The target is a lipoate protein ligase C-terminal domain-containing protein from Lactobacillales, possibly just one domain of it: QRQMCIRDRYTIERNVRYPAGKISTFANVENSIIKNLKIYGDFFGIKDVQDIENLLIGCKYEYRDVFERLKTIDTTQYFSRMTVEEVAKAIVS

The starting binder is a nanobody: QVQLQESGGGSVQAGGSLKLSCAASGRSIRDADLGWFRQAPGQDREFVATIDWGGGTEYADSVKGRFTISRDNAKNTGYLQMNSLKPEDTAVYYCAALYPAPYYYRRGELYWGQGTQVTVSS

Modelled complex:
Amino acid sequence: QRQMCIRDRYTIERNVRYPAGKISTFANVENSIIKNLKIYGDFFGIKDVQDIENLLIGCKYEYRDVFERLKTIDTTQYFSRMTVEEVAKAIVS
Amino acid sequence: QVQLQESGGGSVQAGGSLKLSCAASGRSIRDADLGWFRQAPGQDREFVATIDWGGGTEYADSVKGRFTISRDNAKNTGYLQMNSLKPEDTAVYYCAALYPAPYYYRRGELYWGQGTQVTVSS
């Protein structure tokens, strides 16, 4: 859920539950740009989600931008049985 | 602190059956979701099946109707019954156990076995 933003810099926490698992994300956003991202939760995955965290640094904090960046990799290696849409929604609504 | 040991792999002709076991030690699987994944040479490890702590199951489309995941919490063991095996099922099969995190700012604890080879001859 987005916290109320009263300045150009904020932290957003999102928690979503899917049949395949739970994802919790913490995004530091400055001027609409993801400056840092941490991904927690309970999900099967083969590769370390740090790759996703790093991939999205510098991305605009908007669904379309996050979704398109995520499509450049195979997210199922990080989040088994989740779609790119589900992963994007766990980061930005 | 959790160890998973797969067994039951081997060689079988197409159309045959195998049953894999995943024996856990160090912690009860009662609180865990279990999964089976597989990796063929030159490919990424892929999802095969999961069974949650309540017995709910999910399968990859490629194995639906042929494979059955199950668990016996009293024996601390998960299973994968594999029927109607095809050469395409040839892979190293890995068991996984996922224990939920106690806090939302932590990751669940994911443990993997060492793998067991399944080879299906045409």

Residues are numbered sequentially along each chain, not by an antibody scheme. The site centers on target loop G41–I46, whose F44 is surrounded by binder D33, F37, T50, A96, L98 and L110. The binder's CDR3 loop also reaches the target's aromatic F26 and Y40 and acidic D48 and E53, while binder F47 and E58 meet target R81.

All structures and changes in binding described here are computed, not measured at the bench. Each candidate adds mutations to the template, the best binder so far, and is compared with it.

D33→Y + Y105→N leaves predicted binding about the same. Position 33 in CDR1 still lies against target F44, and position 105 in CDR3 against target F26, although neighboring binder Y104 loses its contacts. The starting design remains the template.

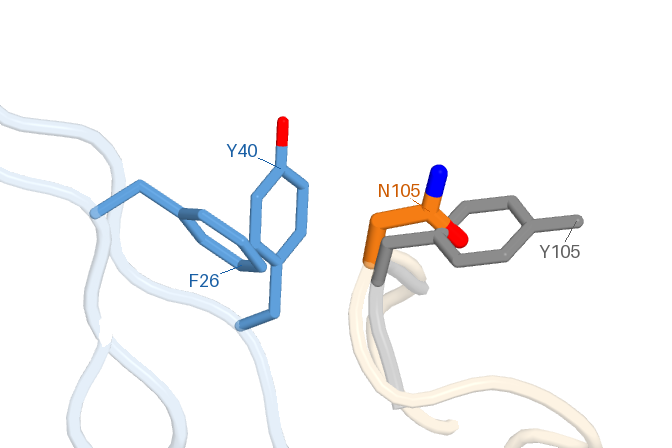
Y105→N beside target F26 and Y40, with the old side chain gray, the new one orange and target residues blue. In every panel, a dashed line is a polar contact in that particular model; the text goes by what most predictions agree on, which may be fewer bonds.

With G35→R + Y104→F, predicted binding is far weaker. In the template, G35 only grazes target F44, while Y104 rests on target F26 and makes a backbone hydrogen bond to target S24. The candidate cannot be placed reliably, so crowding of the target ring by arginine is only a possible cause.

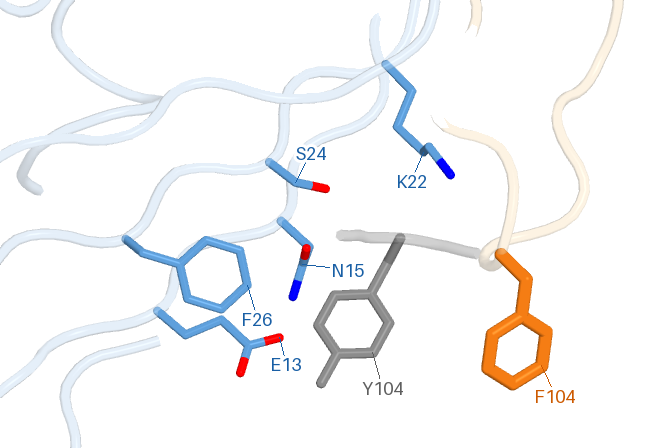
Y104→F laid onto the template's pose, near target E13, S24 and F26.

Y99→L + P100→G is strongly disfavored by the calculation. Both original residues merely brush target D42, and no dependable complex emerges, so contacts do not explain the loss. Trading rigid proline for flexible glycine may unsettle CDR3, as might removing the tyrosine ring.

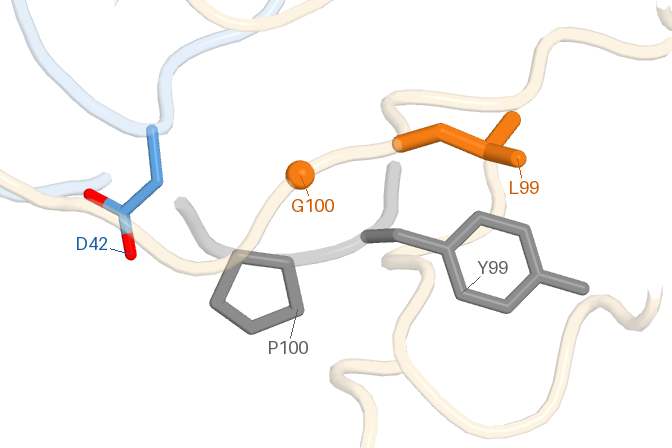
Y99→L + P100→G next to target D42.

A96→L + Y104→D is expected to hurt badly. Small A96 sits against target F44, where leucine may not fit, and aspartate replaces the ring that rested on target F26 with a charge. Without a trustworthy model of the complex, either could be responsible.

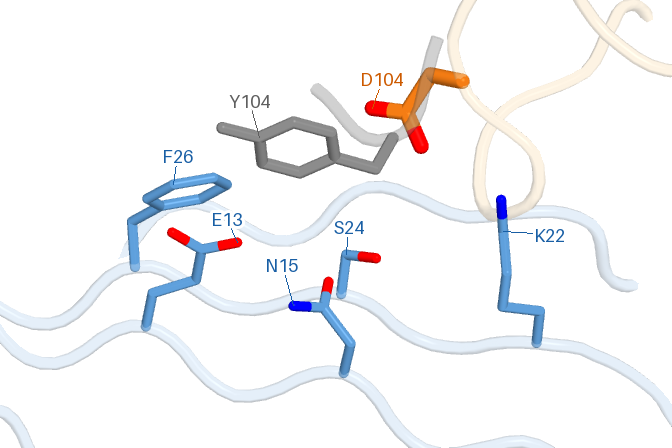
Y104→D overlaid on the template's pose, near target K22, S24 and F26.

For Y104→H + L110→Q, predicted binding is stronger. Histidine gives up the tyrosine's contacts with target S24 and F26 and only skims that surface. Glutamine, near the end of CDR3, keeps leucine's contact with target F44 and adds a hydrogen bond to the backbone of target G45. A side chain that both packs and bonds plausibly suits this loop, though the two mutations are not tested separately. This candidate becomes the template.

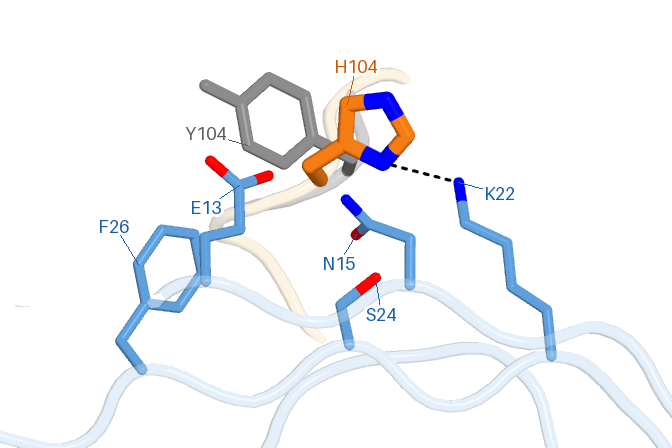
Y104→H among target E13, N15, K22, S24 and F26.

E58→D + R106→S is favored by the calculation. In the current template, E58 in CDR2 touches target R81 without the salt bridge it had at the start, and the shorter aspartate restores that pairing. Serine keeps position 106's backbone-to-backbone hydrogen bond with target G41, while binder Y105 gains contact with target Y40. Either gain could contribute, and both mutations are carried into the template.

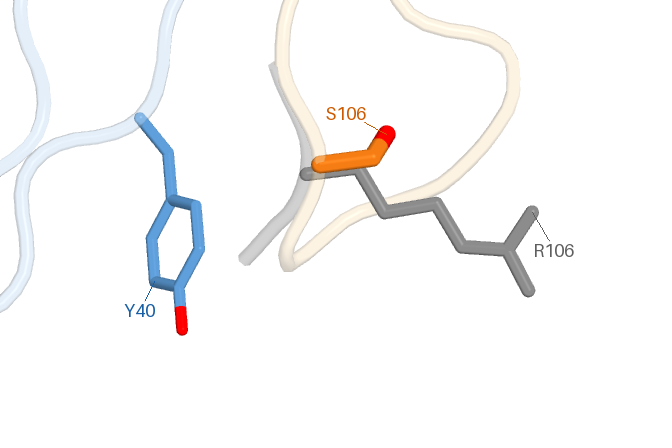
R106→S near target Y40.

Predicted binding becomes much weaker with L98→K + Q110→F. In the template, L98 nestles against target D42, F43 and F44, so lysine may bury a charge among aromatic rings. Phenylalanine cannot supply glutamine's side-chain hydrogen bond to target G45. Both explanations are tentative, since the candidate has no reliable placement.

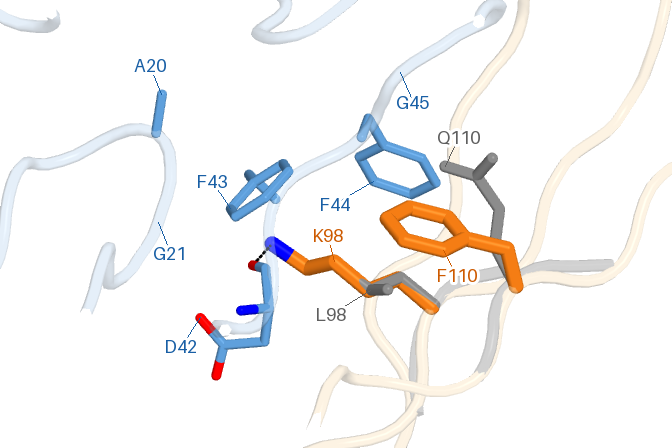
L98→K + Q110→F around target D42, F43, F44 and G45.

H104→E + S106→R makes little difference to predicted binding. Neither histidine nor glutamate at 104 holds a lasting contact, and arginine at 106 keeps the bond to target G41. That bond uses only main-chain atoms, which probably explains why very different side chains serve. The template is unchanged.

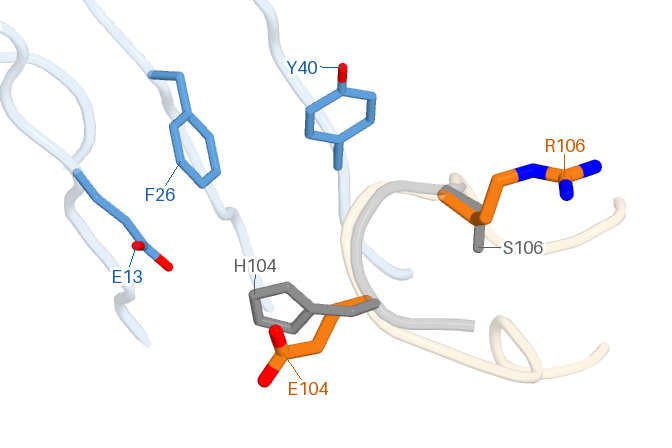
H104→E + S106→R with target E13, F26 and Y40.

The calculation is indifferent to H104→Y + Y105→N. Tyrosine at 104 gains a hydrogen bond to target E13, and asparagine at 105 still touches target F26 and Y40. An extra hydrogen bond need not pay, since polar groups give up water to form it. Neither mutation is kept.

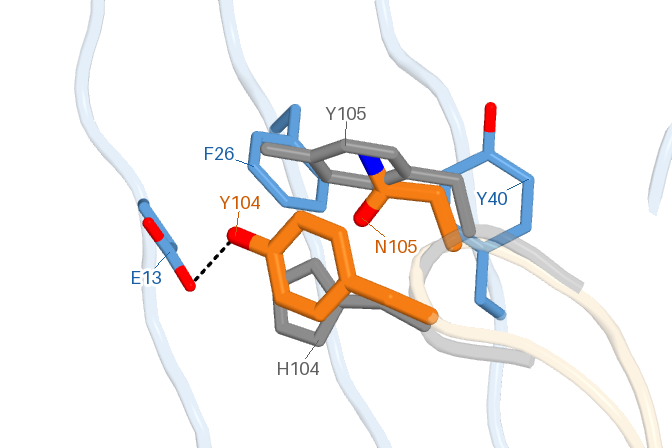
H104→Y + Y105→N beside target E13, F26 and Y40.

Y105→F + S106→M is expected neither to help nor to hurt. Phenylalanine stays on target F26 but loses target Y40, and methionine preserves the backbone bond. Binder H104 gains hydrogen bonds to target E13 and S24, while binder R107 loses its salt bridge to target D48. These shifts may cancel, and the template stands.

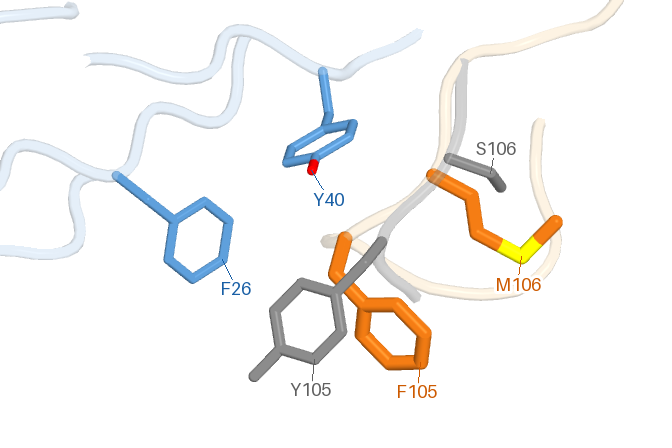
Y105→F + S106→M next to target F26 and Y40.

L34→Y + T50→D gives weaker predicted binding. Position 34 hardly reaches target F44 in either form. At 50, in CDR2, aspartate trades threonine's packing on that ring for a salt bridge with target R81, and binder D33 loses its contact with the ring too. The new charge pair may be poor compensation for the lost packing.

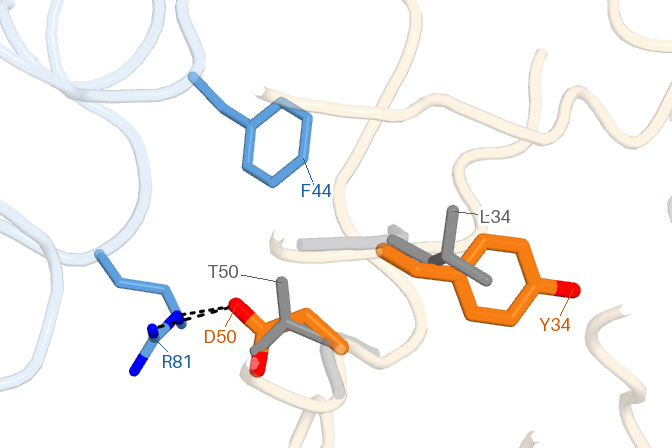
L34→Y + T50→D with target F44 and R81.

T50→I + R107→V is disfavored by the calculation. Isoleucine keeps contact with target F44 and also reaches target R81. Valine retains only the packing on target Y40, whereas arginine also touched target V49, bonded to the backbone of target I39 and formed salt bridges with target D48 and E53. Losing a long, positive side chain at this acidic patch is the likelier cause.

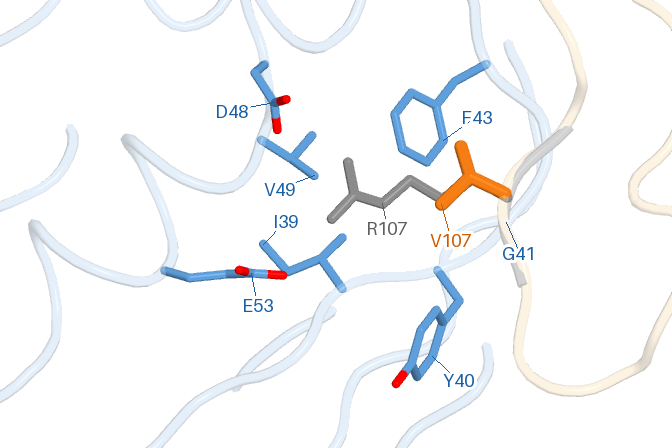
R107→V among target I39, Y40, D48, V49 and E53.

With T50→W + R107→V, predicted binding is far weaker. Valine sheds the same contacts as before, and the two candidates differ only at 50, so the further drop comes from tryptophan in place of isoleucine. It too touches target F44 and R81, but its bulk seems to shift the interface. Despite some new contacts, binder R45 and G108 lose their backbone hydrogen bonds to target Q77 and D42, respectively.

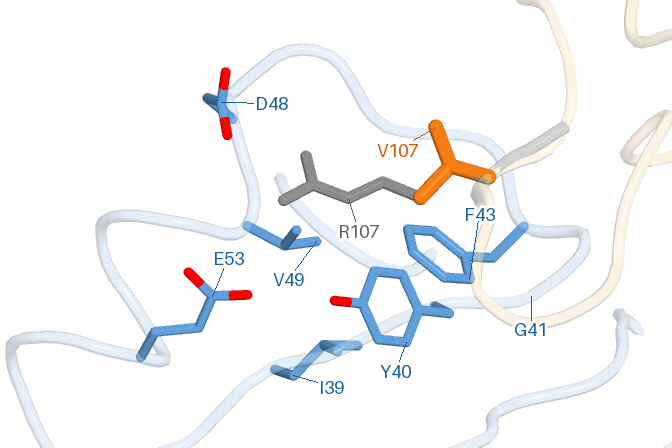
R107→V with target Y40, F43, D48 and E53.

G35→F + S106→A is expected to hurt greatly. Alanine preserves the backbone bond to target G41. Phenylalanine now presses on target F44, as does binder W112, but binder D33 loses that ring and binder F37 loses target S80. This suggests that a large residue at 35 displaces its neighbors.

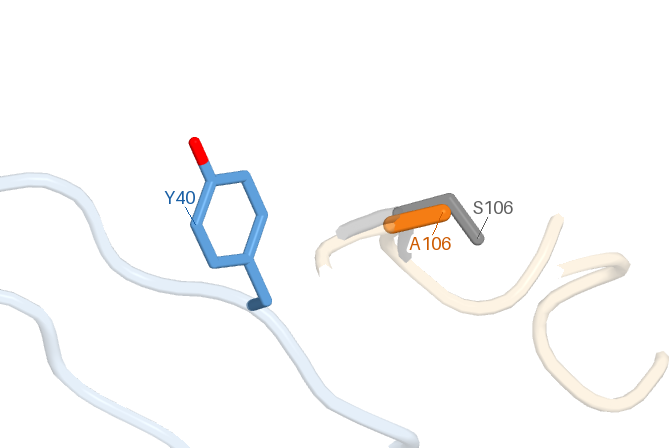
S106→A near target Y40.

Predicted binding is weaker for S106→R + Q110→I. Isoleucine still meets target F44 but loses the hydrogen bond to target G45. Binder Y105 also leaves target Y40, though binder H104 gains contacts. Arginine at 106 keeps its backbone bond and was tolerated earlier, which points to the loss of glutamine's amide.

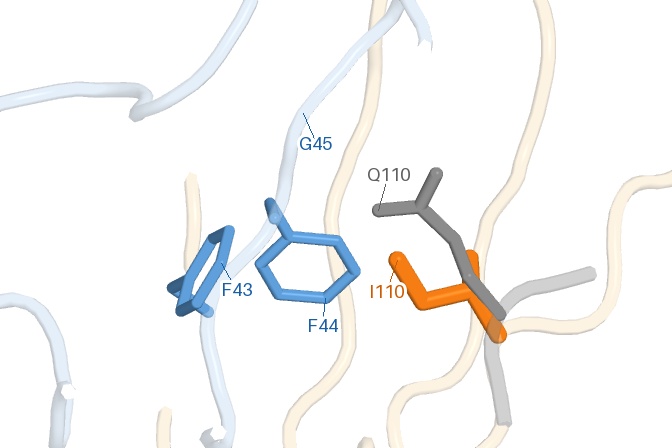
Q110→I beside target F43, F44 and G45.

The calculation strongly disfavors T50→Q + S106→F. Glutamine stays against target F44 and adds a hydrogen bond to target R81, while phenylalanine keeps the backbone bond. Binder Y105 loses target Y40, but that also happened in a neutral candidate, so the contacts do not account for a drop this large.

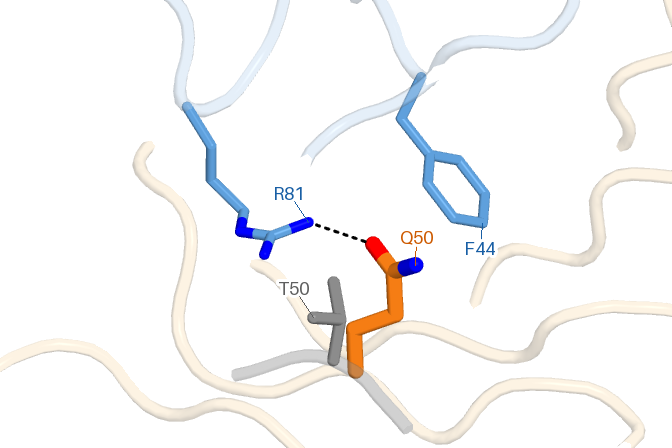
T50→Q with target F44 and R81.

D33→E + R107→K leaves predicted binding essentially level. Glutamate remains on target F44 and adds a salt bridge to target R81. Lysine keeps arginine's contacts with target Y40 and D48 but loses those with target I39, V49 and E53. A positive charge may be enough here, or the new salt bridge may offset a loss. The template is retained.

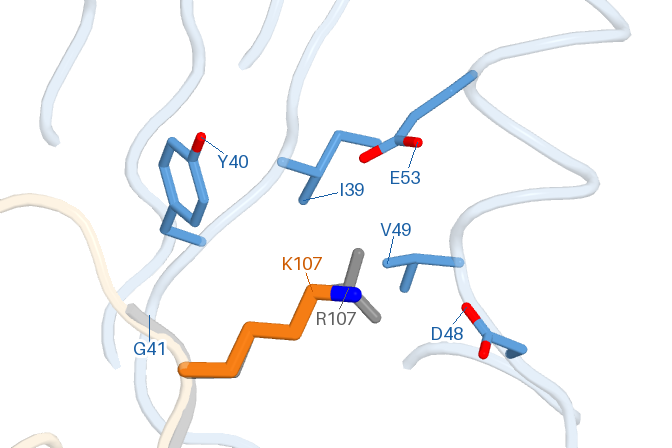
R107→K among target I39, Y40, D48, V49 and E53.

The best design carries E58→D + Y104→H + R106→S + L110→Q. Its interface is modelled with confidence, and its predicted binding is far stronger than the starting nanobody's: QVQLQESGGGSVQAGGSLKLSCAASGRSIRDADLGWFRQAPGQDREFVATIDWGGGTDYADSVKGRFTISRDNAKNTGYLQMNSLKPEDTAVYYCAALYPAPYHYSRGEQYWGQGTQVTVSS

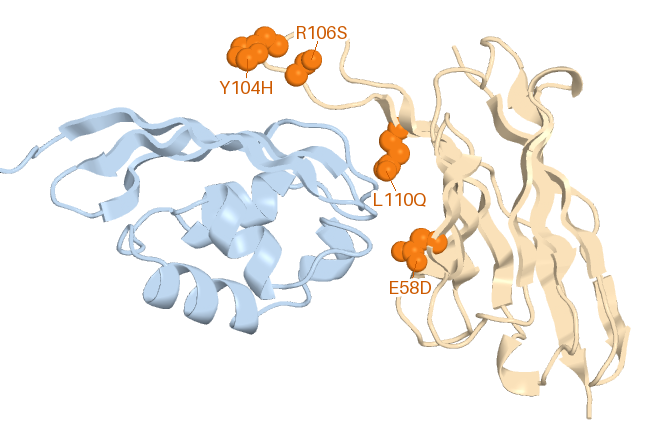
The final complex, with the target pale blue, the binder pale orange and the side chains that differ from the start as orange spheres.

For this target, the predictions favor a close, uncrowded fit around target F44. On the binder, that means tiny G35 and A96, compact T50 and nonpolar L98, with framework F37 alongside and R45 and W112 against nearby target I46. At binder 110 they favor glutamine, which can both touch the ring and bond to the target backbone.

Around that core, they favor complementary charges: a long, positive side chain at binder 107 facing target D48 and E53, and an acid at binder 58 facing target R81. Binder 106 and 108 hold target G41 through their backbones, and binder 33, 104, 105 and 106 each accept several side chains in at least some combinations.

Because the mutations come in pairs, these preferences are inferences. With that limit, the predictions argue against bulk at binder 35 or 96, a large or acidic residue at 50, a charge at 98, nonpolar replacements at 107 or 110, and replacing Y99 and P100 together.